The target is a STAS domain-containing protein.

Target sequence: MQEYPWYETVSEKDELMQGDFIKECPVIIPPLEISDSMEVKVVEYNTIIMSQSCDLVQRKLDLVLVCPIWPLSEFEKRNDFFKSKKGKEALRQGNVPGYHLLNKCEIKEFETDFLVVDFRNIYGVSLAFLVGLSQKRGDRLRLLPPYREHLSQAFARFFMRVGLPVDIPSFKKR

Starting binder sequence: RSAAERLRELSPEAVELVAAYIAELKRRYPDRSLTVRFSVPAEPGDPDAYASIRFPSYDAFTRFFSQ

Predicted structure:
């Protein structure tokens, strides 16, 4: 048994937090063009909430950031590097920007394979919609500390690869 | 399986979301036809559509998913 459990289940009564799993989360893809016959795409992803927990609780967001999650076995099918021991070890060590590995879950009725979080495909979903969705679906999986913080740090690092040493000129120069 | 049968497997929440979007499109563009494509991605970063069906109006969409 792990010293630090990875997951717990939470109910529809619990506030949404970073690291909450939202299964089959629908995302609308807008039409590619405005024409006489328009195509609307809907995609259902298994997702993990990436927005900060305090912003969710305080309802400071119109849109919540979610990332798709993939079973490692499915992820490997499109990514030959990750079929190898070397590729999987790089993923485990956090040495693959854009992807983050989560441990499998063994909680009864919430079992998962090892999971890959895809930071390269980020979606904004209405907070009100997600709250309603989570309330209709009941219990959900929640990533626990310290693994939630590891995920949050990996997400931030993916976007913060270049520093900007210059400052905006002071607004007091009038 | 037919596109229609696959589309009926969508979650109720997905249907509601699409319905709201189509209602707004019909309000804005009343005479245009719409194609709705659904996918359940099996692979990272490539959500292939596995079913699509064309609805000439919001009423056609509503009838389809109320059955």
């Amino acid at each position: 048994m792990q010293e630090y459990p990875w997951y717990e289940t939470v109910s529809e009564k619990d506030e949404l937090m970073q690291g909450d799993f939202i299964k089959e989360c629908p995302v609308i893809i807008p039409p590619l063009e405005i024409s006489d016959s328009m195509e609307v795409k809907v995609v259902e992803y298994n997702t993990i909430i990436m927005s900060q927990s305090c912003d969710l609780v305080q309802r400071k967001l119109d849109l919540v950031l979610v990332c798709p999650i993939w079973p490692l076995s499915e992820f490997e099918k499109r990514n030959d590097f990750f079929k190898s021991k070397k590729g999987k070890e790089a993923l485990r060590q956090g040495n693959v920007p854009g992807y983050h590995l989560l441990n499998k879950c063994e909680i009864k009725e919430f079992e998962t394979d090892f999971l890959v979080v895809d930071f390269r495909n980020i979606y904004g979903v209405s907070l009100a919609f997600l709250v309603g969705l989570s309330q209709k679906r009941g219990d959900r999986l929640r990533l626990l500390p310290p693994y939630r913080e590891h995920l949050s740090q990996a997400f931030a690092r993916f976007f913060m690869r270049v520093g900007l040493p210059v400052d905006i000129p002071s607004f007091k120069k009038r | 399986r037919s596109a229609a049968e696959r589309l009926r497997e969508l979650s109720p929440e997905a249907v509601e979301l699409v319905a709201a979007y189509i209602a707004e499109l019909k309000r804005r563009y009343p005479d245009r036809s719409l194609t709705v494509r659904f996918s359940v991605p099996a692979e990272p970063g490539d959500p292939d559509a596995y079913a699509s069906i064309r609805f000439p109006s919001y009423d056609a969409f509503t009838r389809f998913f109320s059955q």

All structures and binding outcomes described here are computed predictions, not measurements.

## Design 1

Thr35Ile/Pro44Val is computed to be flat for binding against the starting binder, which serves as the template until a design outranks it. In a binder loop, Thr35 forms backbone hydrogen bonds with target Met38 and Val40; isoleucine keeps the Met38 bond and rests against target Ser37. Binder position 44 only grazes target Glu74 with either side chain. Neither change is kept.

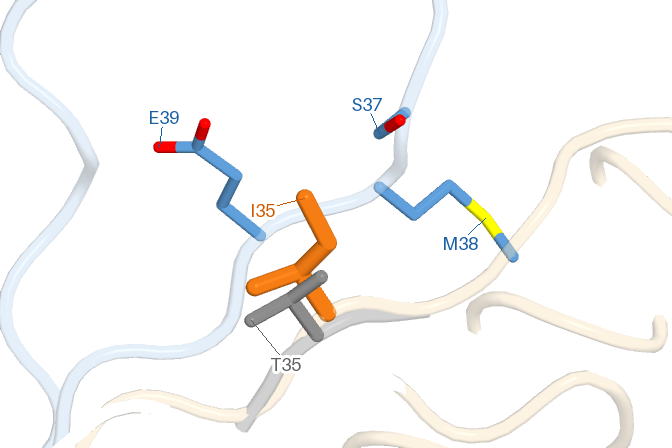
Thr35Ile is shown with the old side chain in gray, the new one in orange, and target Ser37, Met38 and Glu39 in blue. The close-ups each come from a single predicted structure, whose polar contacts are dashed; only those that persist from model to model count as bonds in the text.

## Design 2

The Glu16Gln/Arg37Met variant is predicted to bind less tightly than the template and is set aside. Arg37, on the binder's first strand, forms a salt bridge with target Glu39, whereas binder Glu16 has no stable target contact. Losing the arginine is the likelier cause, but the changes are not separated and the variant cannot be placed reliably on the target.

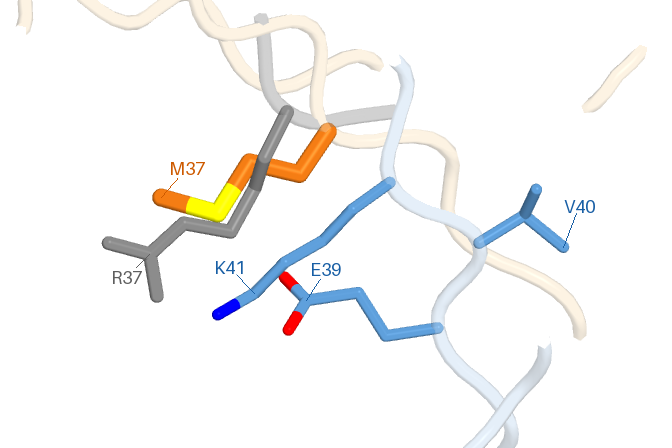
Arg37Met is shown with target Glu39, Val40 and Lys41.

## Design 3

With Asp46Ala, predicted binding holds steady, and the template stands. This binder loop residue only skims target Arg78 as aspartate, and target Trp70 and Arg78 as alanine, so its charge appears to contribute little.

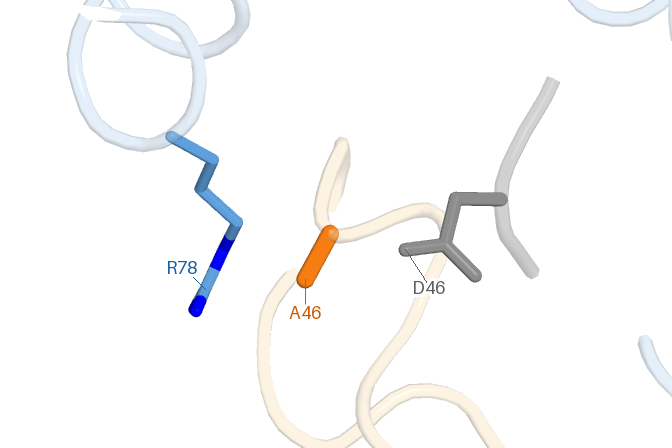
Asp46Ala is shown near target Arg78, with the old binder overlaid on the new pose.

## Design 4

In this model, Leu34Ile leaves the binder no better or worse at binding, and it is not adopted. Both isomers lie against target Met38 from a binder loop, suggesting that the branching of the side chain matters little here.

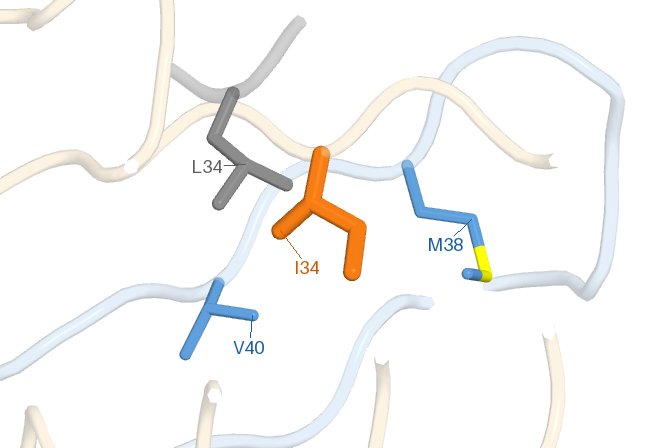
Leu34Ile is shown with target Met38 and Val40.

## Design 5

Val36Ile/Phe38Leu is a predicted winner for binding by a large margin, and becomes the template. On the binder's first strand, the light contact at position 36 moves from target Val40 to Met38. Binder Phe38 lies against target Val42, whereas leucine meets target Val40, which binder Val18 now also reaches. The smaller leucine may let helix and strand fit this hydrophobic surface more closely, although neither change can be credited alone.

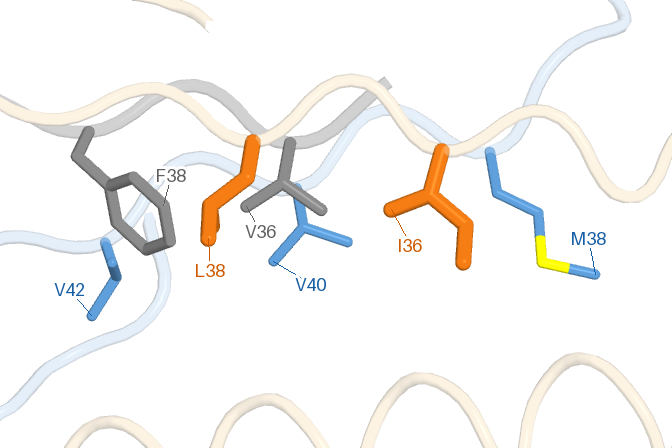
Val36Ile/Phe38Leu is shown with target Met38, Val40 and Val42, with the old binder overlaid on the new pose.

## Design 6

The Tyr50Trp variant is modelled to engage the target more strongly than the template does, and is carried forward. From the binder's second strand, tyrosine contacts target Lys41. Tryptophan keeps that contact and extends to target Val43, so the larger ring probably helps by covering more nonpolar surface.

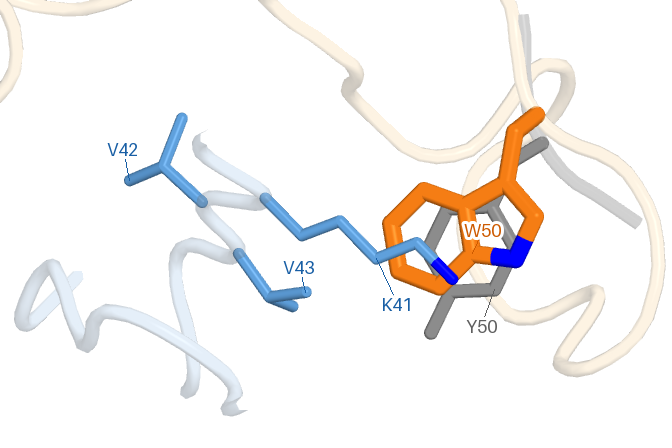
Tyr50Trp is shown with target Lys41, Val42 and Val43.

## Design 7

Leu17Ala/Leu38Tyr is computed to be strongly negative for binding and is dropped. Leu17, on the binder's second helix, nestles against target Pro26, Ile28 and Phe129; alanine reaches only Phe129. Binder Tyr38 trades target Val40 for Pro26, Val42 and Glu44, hydrogen bonding to the last. The binder shifts, and its Arg6 gains salt bridges while its Ser11 loses a hydrogen bond to target Glu44. Lost helix contact, added strand bulk or both could be responsible.

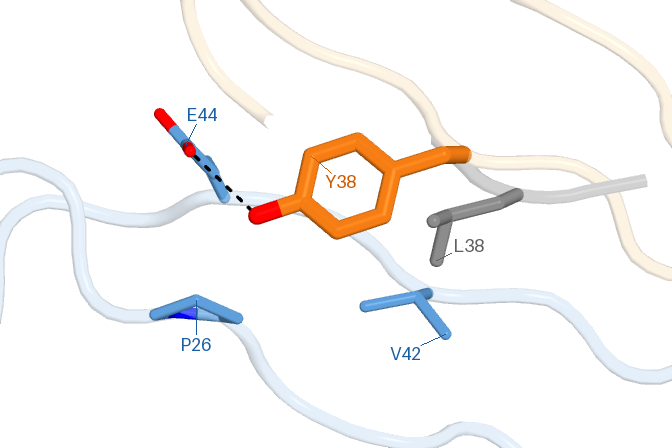
Leu38Tyr is shown with target Pro26, Val42 and Glu44, with the old binder overlaid on the new pose.

## Design 8

Taken alone, the Pro41Ala variant is expected to bind about as tightly as the template, which stays. Pro41, on the binder's first strand, leans on target Val43, while alanine only brushes target Val42. Binder Leu10 gains contact with target Glu44, so the proline contact may be either minor or compensated.

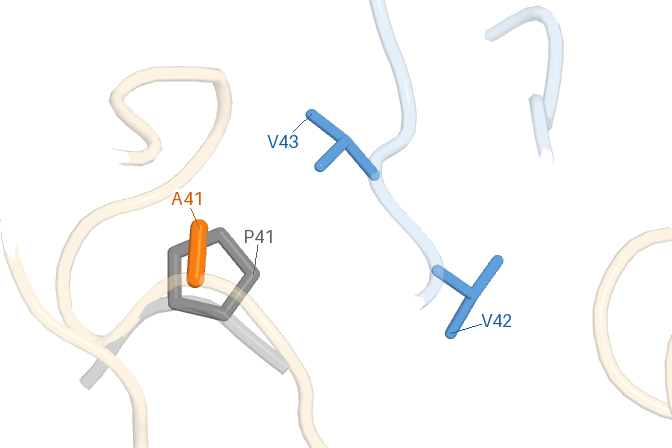
Pro41Ala is shown with target Val42 and Val43.

## Design 9

With Leu17Phe/Ser39Tyr, predicted binding worsens, and neither change is kept. Binder Phe17 retains the leucine's partners and adds target Val27. On the binder strand, Tyr39 preserves the backbone bonds to target Val40 and Val42 and adds contact with target Glu39. Binder Val18, however, loses target Val40, hinting that one or both rings disturb the neighbouring fit.

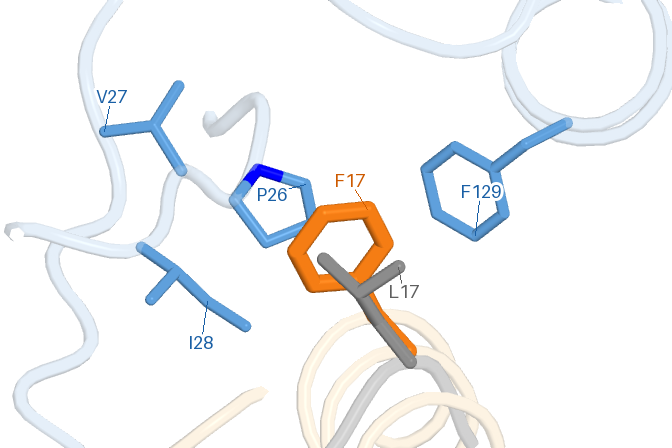
Leu17Phe is shown with target Pro26, Val27, Ile28 and Phe129.

## Design 10

In this model, Ser11Asp leaves the binder worse at binding, so serine stays. In the loop before the binder's second helix, Ser11 hydrogen bonds to target Glu44 through both backbone and side chain. Aspartate keeps the backbone bond and forms a salt bridge with target Arg137, but brings negative charge close to target Glu24 and Glu44. Repulsion and the lost side-chain bond probably outweigh the new bridge.

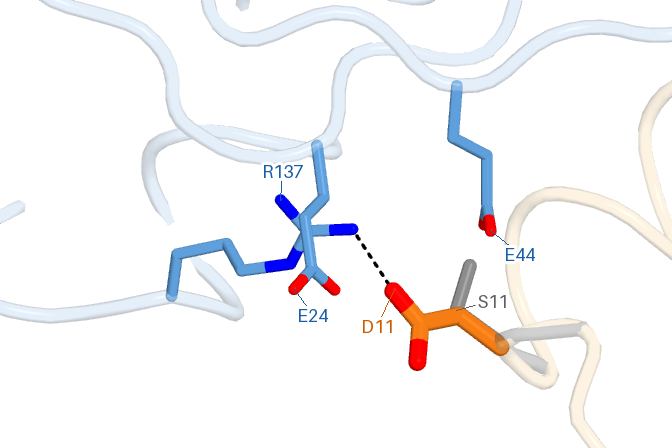
Ser11Asp is shown with target Glu24, Glu44 and Arg137.

## Design 11

Trp50Glu rates as neutral for predicted binding, and the template keeps tryptophan. Glutamate gives up target Val43 but stays against target Lys41 and forms a salt bridge with it. Charge pairing, perhaps helped by new contacts from binder Leu10 and Val40, appears to make up for the lost ring.

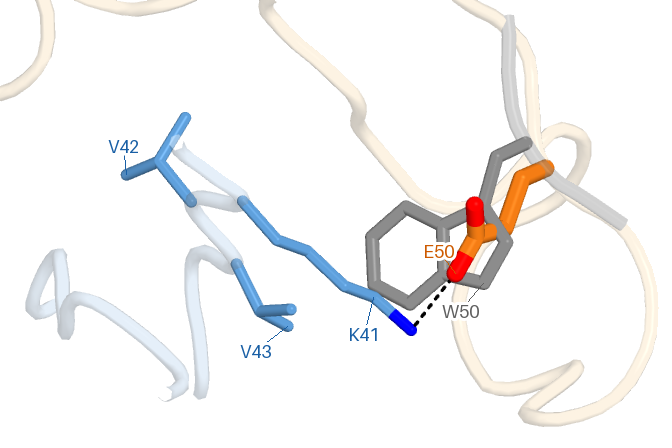
Trp50Glu is shown with target Lys41, Val42 and Val43.

## Design 12

The Glu9Arg/Gly45Lys variant is modelled to engage the target about as strongly as the template, and is not retained. Position 9, on the binder's first helix, only grazes target Glu44 with either charge. In a binder loop, Gly45 skims target Arg78, while lysine finds no lasting partner. Both sites seem too peripheral for these charges to matter.

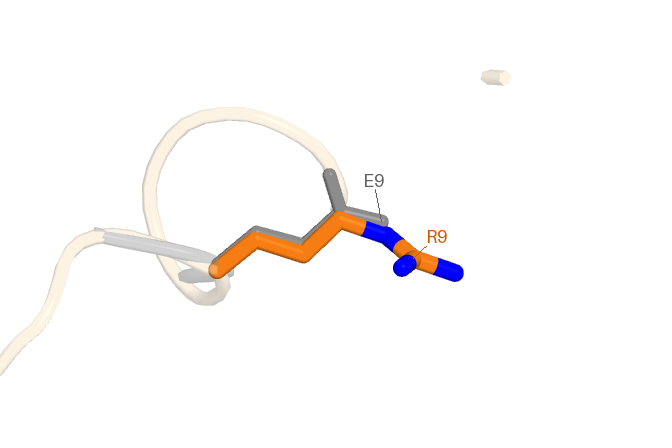
Glu9Arg is shown with no target residue near enough to draw.

## Design 13

Gly45Ala is computed to be flat for binding, leaving the template unchanged. The binder loop exchanges a faint contact with target Arg78 for an equally faint one with target Glu74, so the added methyl group probably buries little surface.

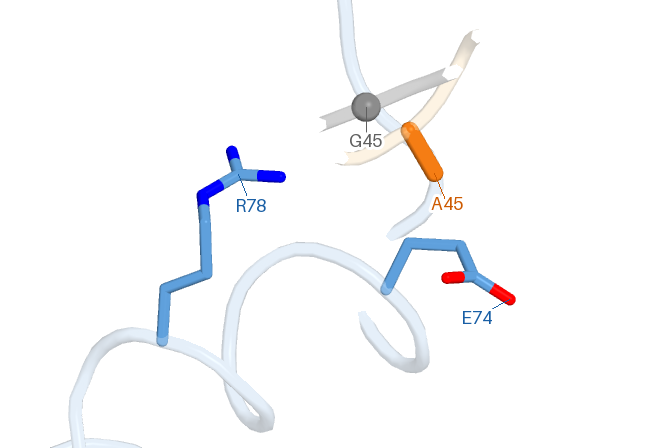
Gly45Ala is shown with target Glu74 and Arg78.

## Design 14

Taken alone, the Ser11Asn variant is expected to bind about as tightly as the template and does not replace it. Asparagine lies against target Glu44 and preserves the backbone and side-chain hydrogen bonds to it. Together with the aspartate result, this suggests that the site suits an uncharged hydrogen-bond donor.

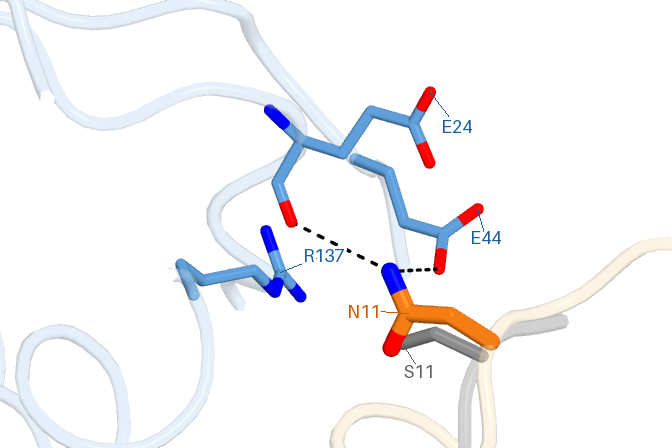
Ser11Asn is shown with target Glu24, Glu44 and Arg137.

## Design 15

With Leu10Gly, predicted binding worsens sharply, and the change is discarded. Binder Leu10 reaches from its loop to target Val42, whereas glycine makes only glancing contact with target Glu24. Binder Ala14 also loses target Glu44. Removing the side chain likely costs a hydrophobic anchor, and glycine's flexibility may loosen the loop.

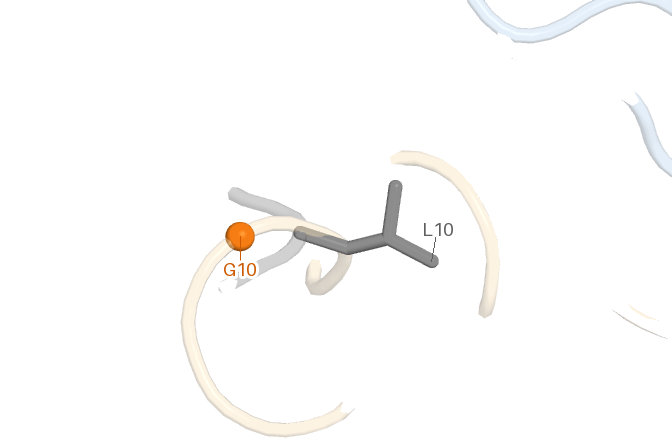
Leu10Gly is shown with the old binder overlaid on the new pose and no target residue near enough to draw.

## Design 16

In this model, Leu34Asp leaves the binder better at binding, and the change is kept. Aspartate largely gives up the leucine's contact with target Met38, but neighbouring binder Ser33 gains backbone hydrogen bonds to target Asp36, and binder Leu10 meets target Glu44. The benefit thus appears indirect: aspartate may favor a loop shape that leucine and isoleucine do not.

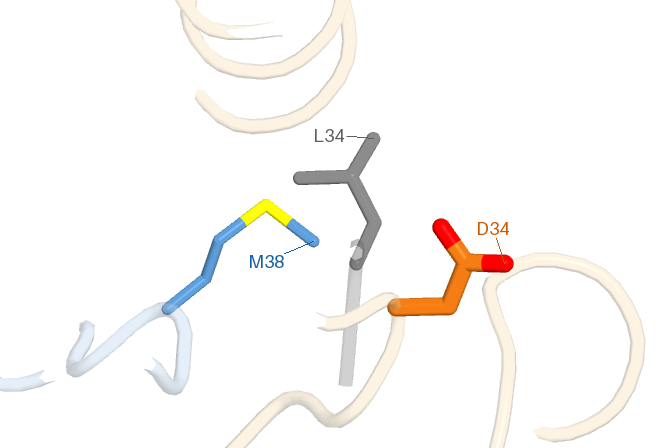
Leu34Asp is shown with target Met38.

## What the predictions favor

Design 16 is the best overall. It carries Leu34Asp/Val36Ile/Phe38Leu/Tyr50Trp, ranks far above the starting binder in predicted binding, and has a confidently modelled interface.

Final binder sequence: RSAAERLRELSPEAVELVAAYIAELKRRYPDRSDTIRLSVPAEPGDPDAWASIRFPSYDAFTRFFSQ

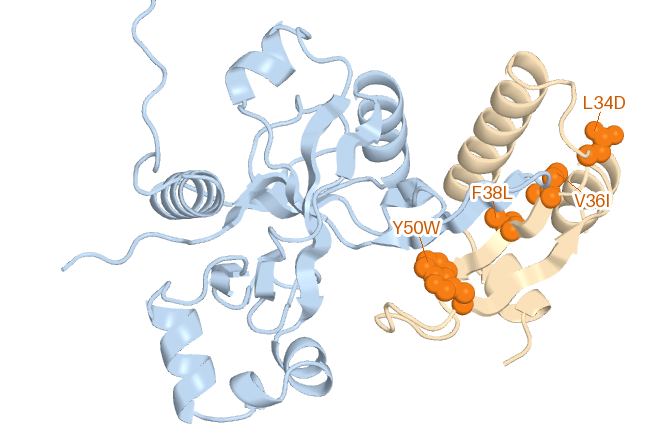
The final complex is shown with the target in pale blue, the binder in pale orange, and side chains that differ from the start as orange spheres.

The predictions favor a binder that pairs its backbone with the target's, with binder residues 33, 35, 37 and 39 hydrogen bonding along target Asp36, Met38, Val40 and Val42. Beside this pairing, they favor medium-sized aliphatic side chains: binder Leu10 on target Val42, Leu17 on target Pro26, Ile28 and Phe129, Ile36 on target Met38, and Leu38 on target Val40. Binder Val18 and Tyr21 extend this nonpolar face.

Around that core, binder position 11 suits an uncharged donor to target Glu44, such as serine or asparagine. Position 50 does well with tryptophan spanning target Lys41 and Val43, or with glutamate pairing with the lysine. Position 34 favors aspartate over the hydrophobic residues tried. Binder positions 9, 41 and 44 to 46 tolerate the changes made without benefit.

The predictions disfavor glycine at binder position 10 and negative charge at 11. They also caution against alanine or phenylalanine at 17, aromatic rings at 38 and 39, and replacing Arg37, although that evidence comes only from paired changes.